Side-chain changes in a nanobody directed at a Cryobacterium 2'-5' RNA ligase family protein

The starting design is a 120-residue nanobody that lies across strands and loops of its target, a 2'-5' RNA ligase family protein from an unclassified Cryobacterium, mainly through CDR3. All structures and shifts in binding are computed predictions, unconfirmed by measurement.

Target sequence: MGRFVIILPLESLNVGDGFVTADWPLHVTVVPPFRTRCTAEQLREAMTAVARAREPLRITVGPDDWFGHRKDVLVSLVTDDGRIQKLHDNLLVTLRRCLVDHETLSHVGRGYRPHITATRHGRVTDGERYTLPQLALVDMATPHGDPPRVTRATVDLGGR

Starting nanobody: QVQLVESGGGLVQAGGSLRLSCAASGSTSSITDMGWYRQAPGKQREVVATSTRRGRTNYADSVKGRFTISRDNDKNTVDLQMNNLKPEDTADYYCRALVFYGEYRASYYWGQGTQVTVSS

The two are predicted to dock like this:
Amino acid sequence: MGRFVIILPLESLNVGDGFVTADWPLHVTVVPPFRTRCTAEQLREAMTAVARAREPLRITVGPDDWFGHRKDVLVSLVTDDGRIQKLHDNLLVTLRRCLVDHETLSHVGRGYRPHITATRHGRVTDGERYTLPQLALVDMATPHGDPPRVTRATVDLGGR
Amino acid sequence: QVQLVESGGGLVQAGGSLRLSCAASGSTSSITDMGWYRQAPGKQREVVATSTRRGRTNYADSVKGRFTISRDNDKNTVDLQMNNLKPEDTADYYCRALVFYGEYRASYYWGQGTQVTVSS
């Protein structure tokens, strides 16, 4: 049983790139952490199928908000004419057989709010514009201690 | 914990200048964004100027060209140079810092404020 997250990083990643929790690059989460019996290669194939139909996503950074149970996680909301929402929805459909129980995932579907989480190492600011060209599959470490997160697959959006 | 102490407020004639300073102490390595806010009597507190840790600045339209924010990361200070002051700049001025106390958990810390009065 594996555990993964699918993201749109602000700067492209390479397979094998590793992060400790404090060192995540700035990104938009597209599919929140999920458990699966599918292999990383099966997930990459599904991501490729969804990504072919799309161009790199142009986003505008919007206002700040506070997330988390204690309202202590600073985020920047993002807007993009609904394209991230559409990508999110299509990935959930395409990955349905891989998700152990997709109906229990938090903050998906209508509850999905695309955003970029601020960290002590950096953040984005209201009004900035980015083009997000890549989906990345990040392995959420299994318990054996505290191993780093590792990028297992990357897929470029579209061919143009 | 972070404490912020403002200084430099006072009474000044319209057209004059003041320089506000905010000194941070405590866990200052955890500070990322700093900025100046103001509140006139009966009004909501509003942003005046902000500076990110990397030095990106932002200003309210009402102060662009007249006010300059500057930051000294070695001294843990953020200053606001206010030129060509107008009576409508009269307010309590507050320093704010965004402080992280983990990888993602954060909070705002405020100074106690310094009063600026601009007389005509």
């Amino acid at each position: 049983m594996g555990r993964f997250v699918i993201i749109l990083p602000l700067e492209s990643l390479n397979v094998g790139d590793g992060f400790v929790t404090a060192d995540w690059p700035l990104h938009v989460t597209v599919v929140p952490p999920f458990r699966t019996r599918c292999t990383a290669e099966q997930l990459r194939e599904a991501m490729t199928a969804v990504a072919r139909a799309r161009e790199p996503l142009r986003i505008t950074v919007g206002p700040d908000d506070w997330f988390g149970h204690r309202k202590d996680v600073l985020v920047s909301l993002v807007t993009d004419d609904g394209r991230i929402q559409k990508l999110h929805d299509n990935l959930l459909v395409t990955l349905r057989r891989c998700l152990v129980d997709h109906e229990t995932l938090s903050h998906v579907g209508r509850g999905y709010r695309p955003h970029i989480t601020a960290t002590r190492h950096g953040r984005v600011t209201d009004g900035e514009r980015y083009t997000l060209p890549q989906l990345a599959l990040v392995d959420m470490a299994t318990p054996h201690g505290d191993p780093p997160r590792v990028t297992r697959a990357t897929v470029d959006l579209g061919g143009r | 914990q972070v404490q912020l102490v403002e200084s430099g407020g006072g009474l000044v004639q319209a057209g004059g200048s003041l320089r506000l300073s905010c000194a941070a102490s405590g866990s200052t390595s955890s500070i990322t964004d700093m900025g100046w806010y103001r509140q006139a009597p009966g009004k909501q507190r509003e942003v005046v100027a902000t500076s990110t840790r990397r030095g990106r600045t932002n200003y309210a339209d009402s102060v662009k060209g007249r006010f300059t924010i500057s930051r000294d990361n070695d001294k843990n200070t953020v200053d606001l140079q206010m030129n060509n002051l107008k009576p409508e700049d009269t307010a309590d001025y507050y320093c704010r810092a965004l402080v992280f106390y983990g990888e993602y958990r954060a909070s705002y810390y405020w100074g106690q404020g310094t009063q600026v009065t601009v007389s005509s």

Numbering is sequential along each chain and follows no antibody scheme. In CDR3, F100 and Y104 cover the target's T117 to R120, while L98, A106 and Y108 gather around target W66. D33 in CDR1, R56 in CDR2 and R105 in CDR3 form salt bridges with target R123, E128 and D72, respectively. Each trial changes the best nanobody so far, called the parent sequence.

Trial 1 combines Y101->K, Y104->D and A106->L. Y101 grazes target D72, Y104 hydrogen bonds to the target's T21 backbone and rests on T117 and T119, and A106 meets target W66 while pairing backbones with D72. The variant's predicted interaction is far weaker than that of the parent sequence. No reliable pose emerges, though replacing a packed ring with a short acid is a plausible cost.

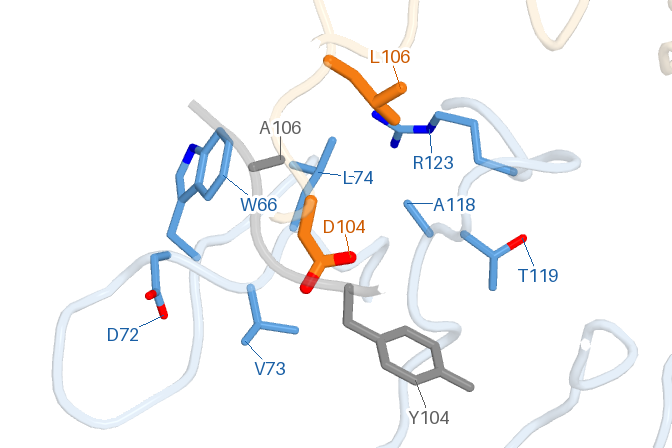
Y104->D and A106->L near target W66, D72 and T119, with old side chains gray, new ones orange and target residues blue. Here and below, any dashes link polar atoms that lie close in one sampled model; the text follows the consensus of the predictions, so the two can differ.

Trial 2 makes D33->H, R56->K and F100->M. D33 pairs with target R123, R56 bonds to target T125 and E128, and F100 lies against target A118, T119 and R120. The model suggests that these changes leave affinity much lower than before. The variant cannot be placed with confidence; losing the acid, the guanidinium group or the phenyl ring could each contribute.

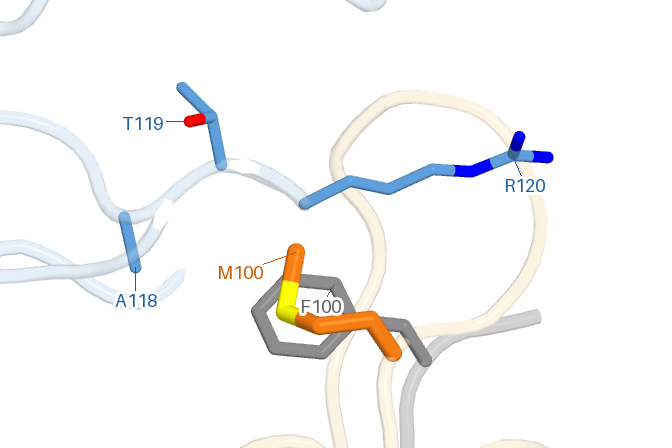
F100->M beside target A118, T119 and R120.

Trial 3 introduces R53->K, R56->T and F100->L. R53 has no stable partner, R56 reaches target T125 and E128, and F100 covers target A118 to R120. Our model suggests that the combination hinders recognition of the target. K53 gains a hydrogen bond to the target's R120 backbone and L100 keeps the ring's partners, but T56 offers target E128 only a hydrogen bond, and Y104 leaves target T117 and T119. The lost charge pair and packing may outweigh the gains.

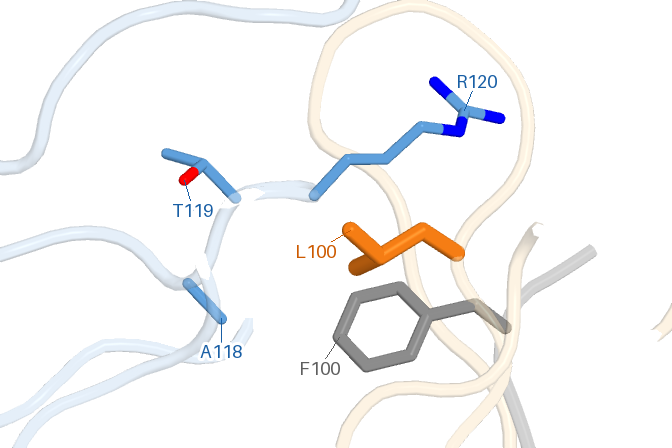
F100->L beside target A118, T119 and R120.

Trial 4 tests R53->K, R56->G and A106->Y. R53 lacks a lasting contact, R56 engages target T125 and E128, and A106 adjoins target W66 and D72. The modelled interaction loses considerable strength against the parent sequence. There is no dependable pose to inspect, but glycine cannot form the salt bridge, and tyrosine may be too bulky where the two backbones meet.

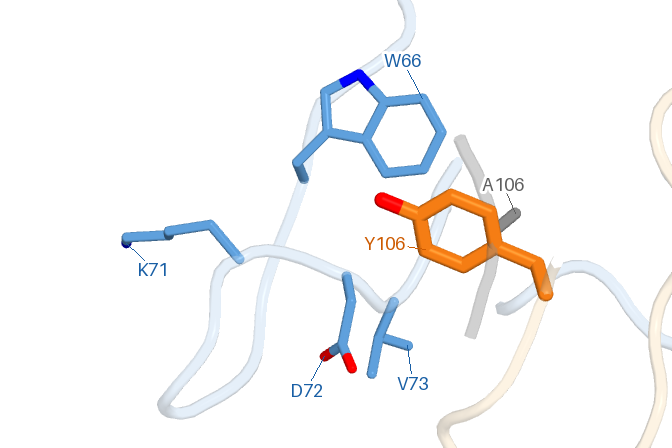
A106->Y with target W66, K71, D72 and V73.

Trial 5 combines D33->E, Y104->I and A106->D. D33 pairs with target R123, Y104 contacts target T21, T117 and T119, and A106 meets target W66 and D72. Predicted affinity ends up far lower than before, and the binding geometry is uncertain. Isoleucine lacks tyrosine's ring and hydroxyl, and an aspartate beside target D72 might be repelled.

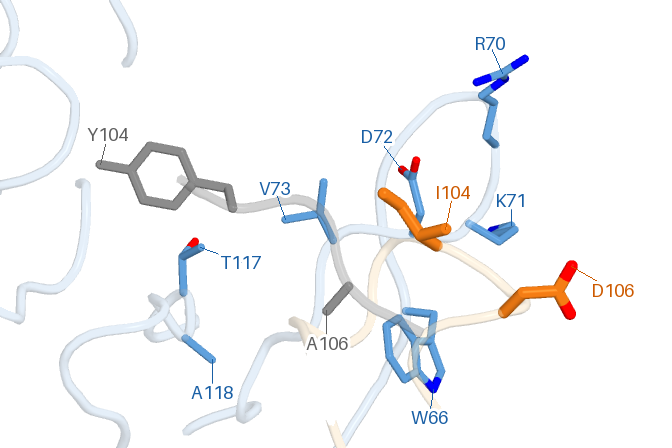
Y104->I and A106->D, overlaid on the parent pose, near target W66, D72 and T117.

Trial 6 makes S29->Y, D33->E and N58->H. Of the three original residues, only D33 has a steady partner, target R123. Our model suggests that these changes enhance recognition, and the variant becomes the parent sequence. E33 keeps the salt bridge, H58 settles against target T125, and Y29 remains unengaged. Y108 also gains a hydrogen bond to target D64, although nanobody R96 now sits near the like-charged target R123. The longer acid and the histidine contact may both help, but their effects are not separated.

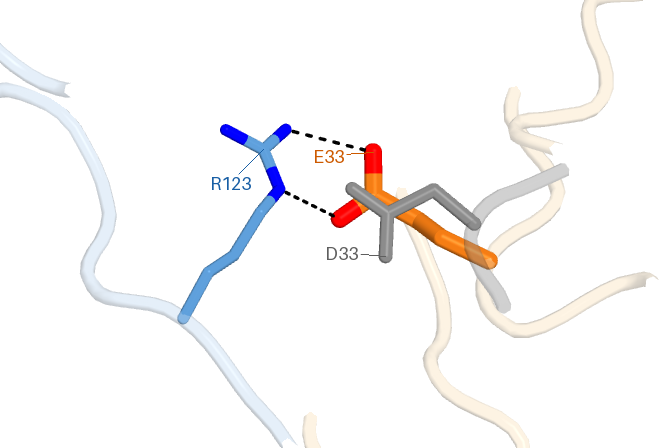
D33->E beside target R123.

Trial 7 introduces F100->L, G102->R and S107->K. F100 rests on target A118 to R120, while G102 and S107 only brush target R120 and W66, respectively. The computed interaction loses strength against the parent sequence. L100 retains only target T119, neither new basic residue finds a steady partner, and E103 loses a backbone hydrogen bond to target R120. A looser CDR3 fit is the likely cause, perhaps compounded by positive charge near an arginine-bearing loop.

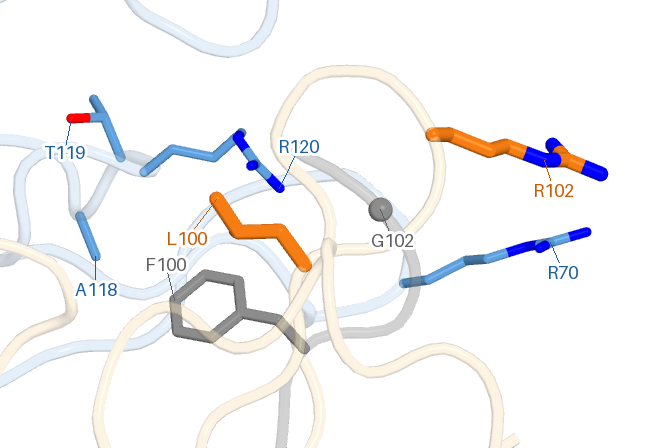
F100->L and G102->R with target R70, A118, T119 and R120.

Trial 8 tests E33->D, F100->L and Y108->H. E33 pairs with target R123, F100 covers target A118 to R120, and Y108 bonds to target D64 while leaning on W66. The model suggests that affinity falls far below its previous level, and it yields no trustworthy pose. All three side chains shrink, which may loosen several anchors at once.

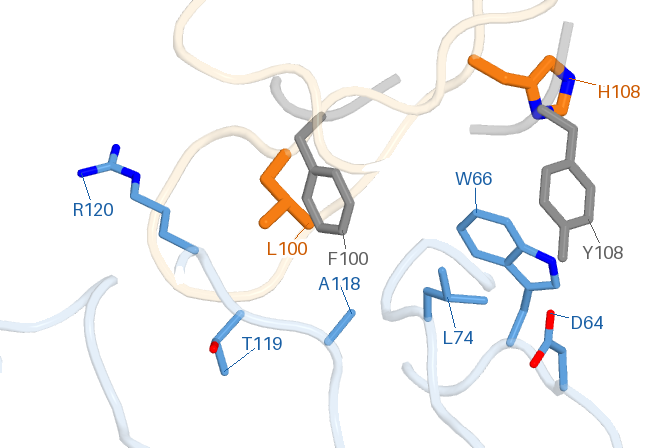
F100->L and Y108->H with target D64, W66, T119 and R120.

Trial 9 combines Y101->P, Y104->R and S107->E. Y101 has no regular contact, Y104 lies on target T21, T117 and T119, and S107 skims target W66. Our model suggests that this set severely hinders recognition. R104 makes only glancing contact with target T21, D72 and V73, P101 and E107 are unengaged, and E103's backbone bond to target R120 disappears. Arginine appears to be a poor substitute for the ring, and proline may distort the loop.

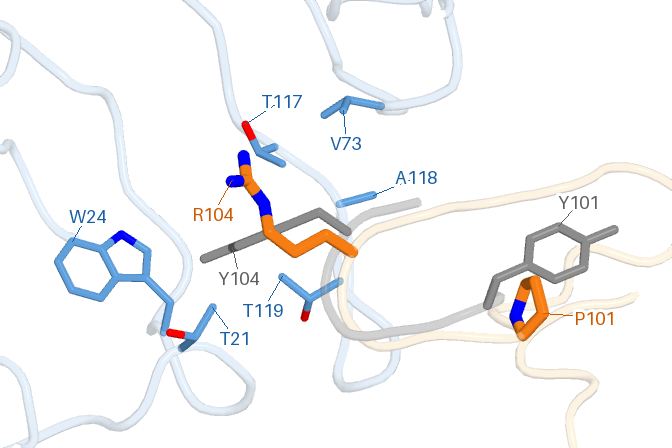
Y104->R and Y101->P near target T21, V73, T117 and T119.

Trial 10 makes T32->S and Y108->F. T32 touches target R120, and Y108 contacts target D64 and W66. The variant's predicted interaction roughly keeps the strength of the parent sequence, which is retained. S32 still meets target R120, and F108 sits against target W66 and L74 without the hydrogen bond to D64. The hydroxyl thus seems dispensable, or its loss is offset by the new packing.

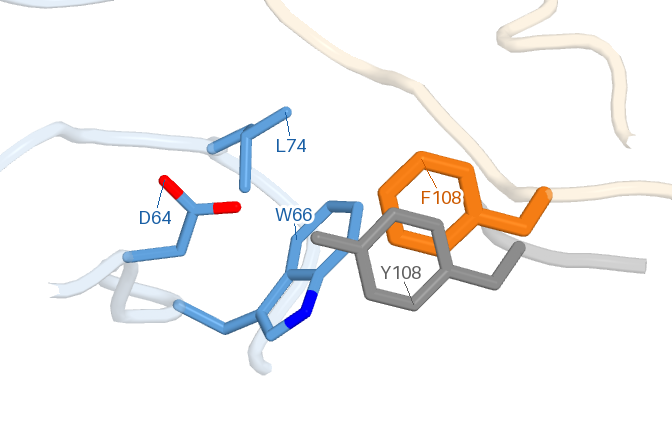
Y108->F with target D64, W66 and L74.

Trial 11 introduces E33->I, G102->S and Y108->W. E33 bridges to target R123, G102 grazes target R120, and Y108 meets target D64 and W66. The model puts affinity much lower than before and settles on no clear arrangement. Isoleucine cannot pair with a charge, and tryptophan may crowd the space by target W66; either could explain the drop.

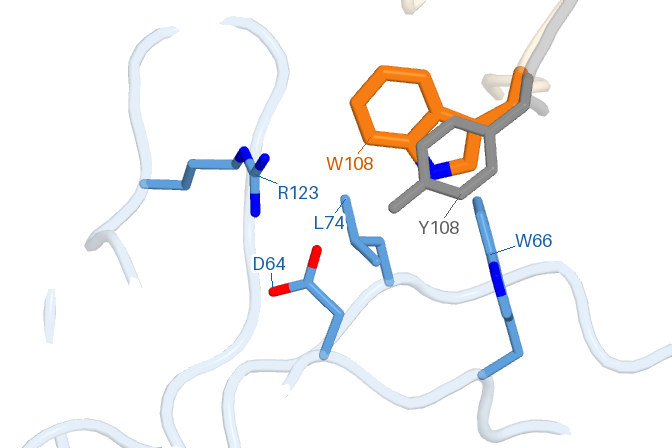
Y108->W, overlaid on the parent pose, with target D64, W66, L74 and R123.

Trial 12 tests R96->E, L98->V and F100->Y. R96 lies near target R123, L98 touches target L74 and R123, and F100 covers target A118 to R120. Our model suggests that these changes greatly hinder recognition, leaving the pose unresolved. An acid near target R123 looks attractive in principle, but any benefit may be overwhelmed by valine's shorter reach or tyrosine's added hydroxyl, and the charge reversal could itself be disruptive.

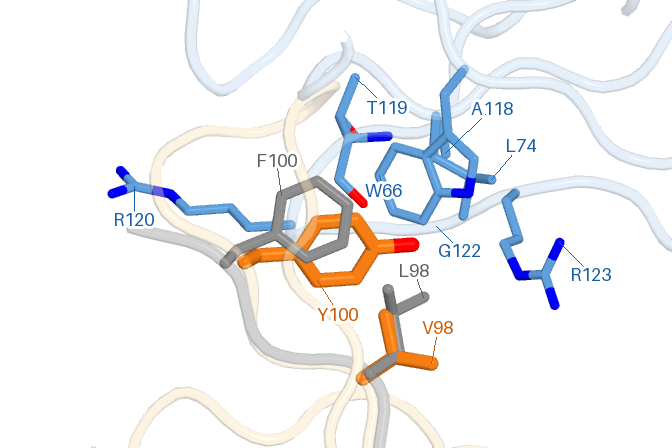
F100->Y and L98->V, overlaid on the parent pose, near target L74, T119, R120 and R123.

Trial 13 combines G102->Q and E103->L. G102 brushes target R120, while E103 rests on target T21 and A22 and pairs backbones with R120. The modelled interaction gains strength over the parent sequence, and both changes are carried forward. Q102 stays peripheral, whereas L103 keeps the earlier contacts and adds packing against target T119 and R120. Leucine is the likelier contributor, since it suits threonine's methyl group and the hydrocarbon stem of arginine, but neither change is tested alone.

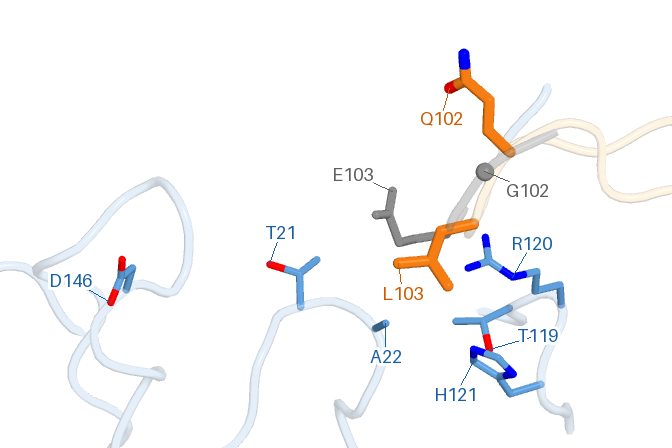
E103->L and G102->Q with target T21, A22, T119 and R120.

Trial 14 makes L98->V, L103->I and R105->K. L98 meets target L74 and R123, L103 spans target T21, A22, T119 and R120, and R105 pairs with target D72. The model suggests that these changes leave affinity lower than before. K105 preserves the salt bridge and I103 trades target T21 for H121, but V98 scarcely reaches target L74. That lost packing is the most apparent explanation, though the other changes may share the cost.

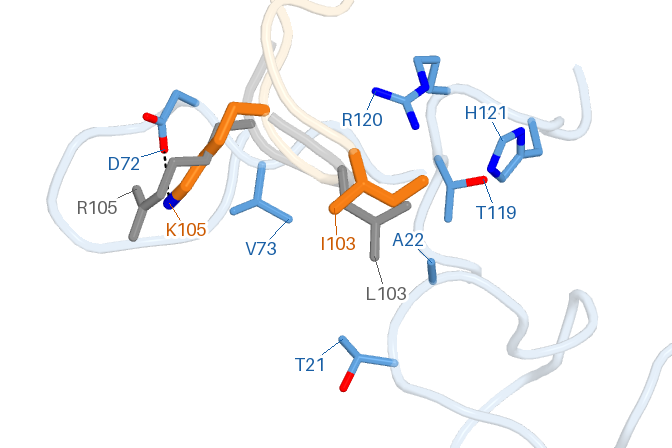
L103->I and R105->K with target T21, A22, D72, R120 and H121.

Trial 15 introduces T32->G, R54->G and S107->Q. T32 lies against target R120, R54 has no stable partner, and S107 skims target W66. Our model suggests that the combination enhances recognition, and it becomes the parent sequence. G54 pairs backbones with target H121, and T52, R53 and E33 gain packing against target G122, H121 and R123, respectively. G32 and Q107 make only faint contact, and L98 and L103 give up some of theirs, including L103's backbone bond. Removing two side chains may let CDR2 approach the target loop more closely.

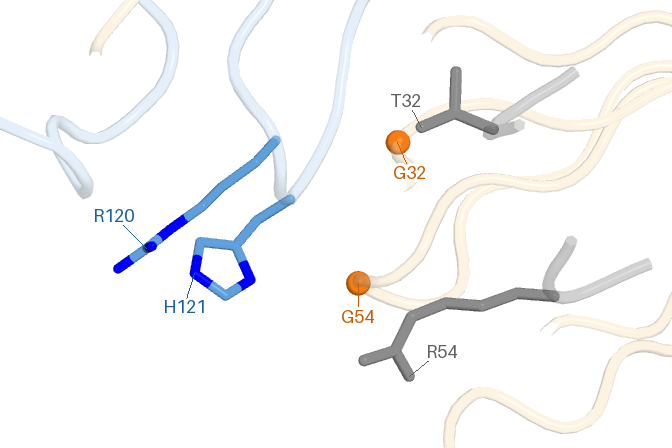
T32->G and R54->G beside target R120 and H121.

Trial 16 tests R56->Y and A106->T. R56 now rests on target L26 and hydrogen bonds to target Y130, while A106 pairs backbones with target D72. The predicted interaction loses much strength against the parent sequence. Y56 touches target L26 and G122 but lacks the bond to Y130, and T106 keeps its backbone pairing and adds another bond to target D72. The missing arginine or a strained fit of the branched threonine may matter, but the contacts do not explain so large a loss.

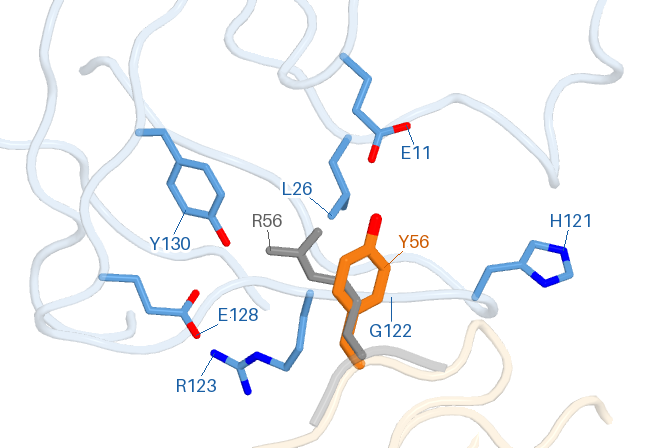
R56->Y with target L26, G122, E128 and Y130.

The best design overall comes from trial 15 and is predicted to bind far better than the start, with a confidently modelled interface. It carries S29->Y, T32->G, D33->E, R54->G, N58->H, G102->Q, E103->L and S107->Q.

Final nanobody: QVQLVESGGGLVQAGGSLRLSCAASGSTYSIGEMGWYRQAPGKQREVVATSTRGGRTHYADSVKGRFTISRDNDKNTVDLQMNNLKPEDTADYYCRALVFYQLYRAQYYWGQGTQVTVSS

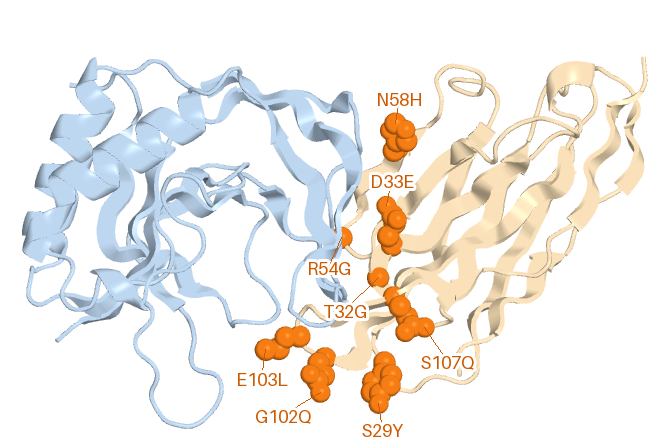
The final complex, with the target pale blue, the nanobody pale orange and side chains that differ from the start as orange spheres.

Because every trial bundles changes, preferences at single positions remain inferences. The predictions favor a CDR3 with a nonpolar and aromatic face: leucine at 98 for target L74, phenylalanine at 100 for target T119 and R120, leucine at 103 for target T21 and A22, tyrosine at 104 for target T21, T117 and T119, and tyrosine or phenylalanine at 108 for target W66. Around this face they favor an acid at 33, probably glutamate, opposite target R123, arginine at 56 near target L26 and Y130, histidine at 58 by target T125, and a positive charge at 105 opposite target D72. Small residues appear to suit the places where backbones meet, with glycine at 54, accompanied by glycine at 32, and alanine at 106.

The predictions disfavor replacing nanobody R56, F100 or Y104, shortening L98, enlarging A106 or removing the acid at 33. Every variant containing one of these changes has weaker modelled binding, even when the substitution looks conservative.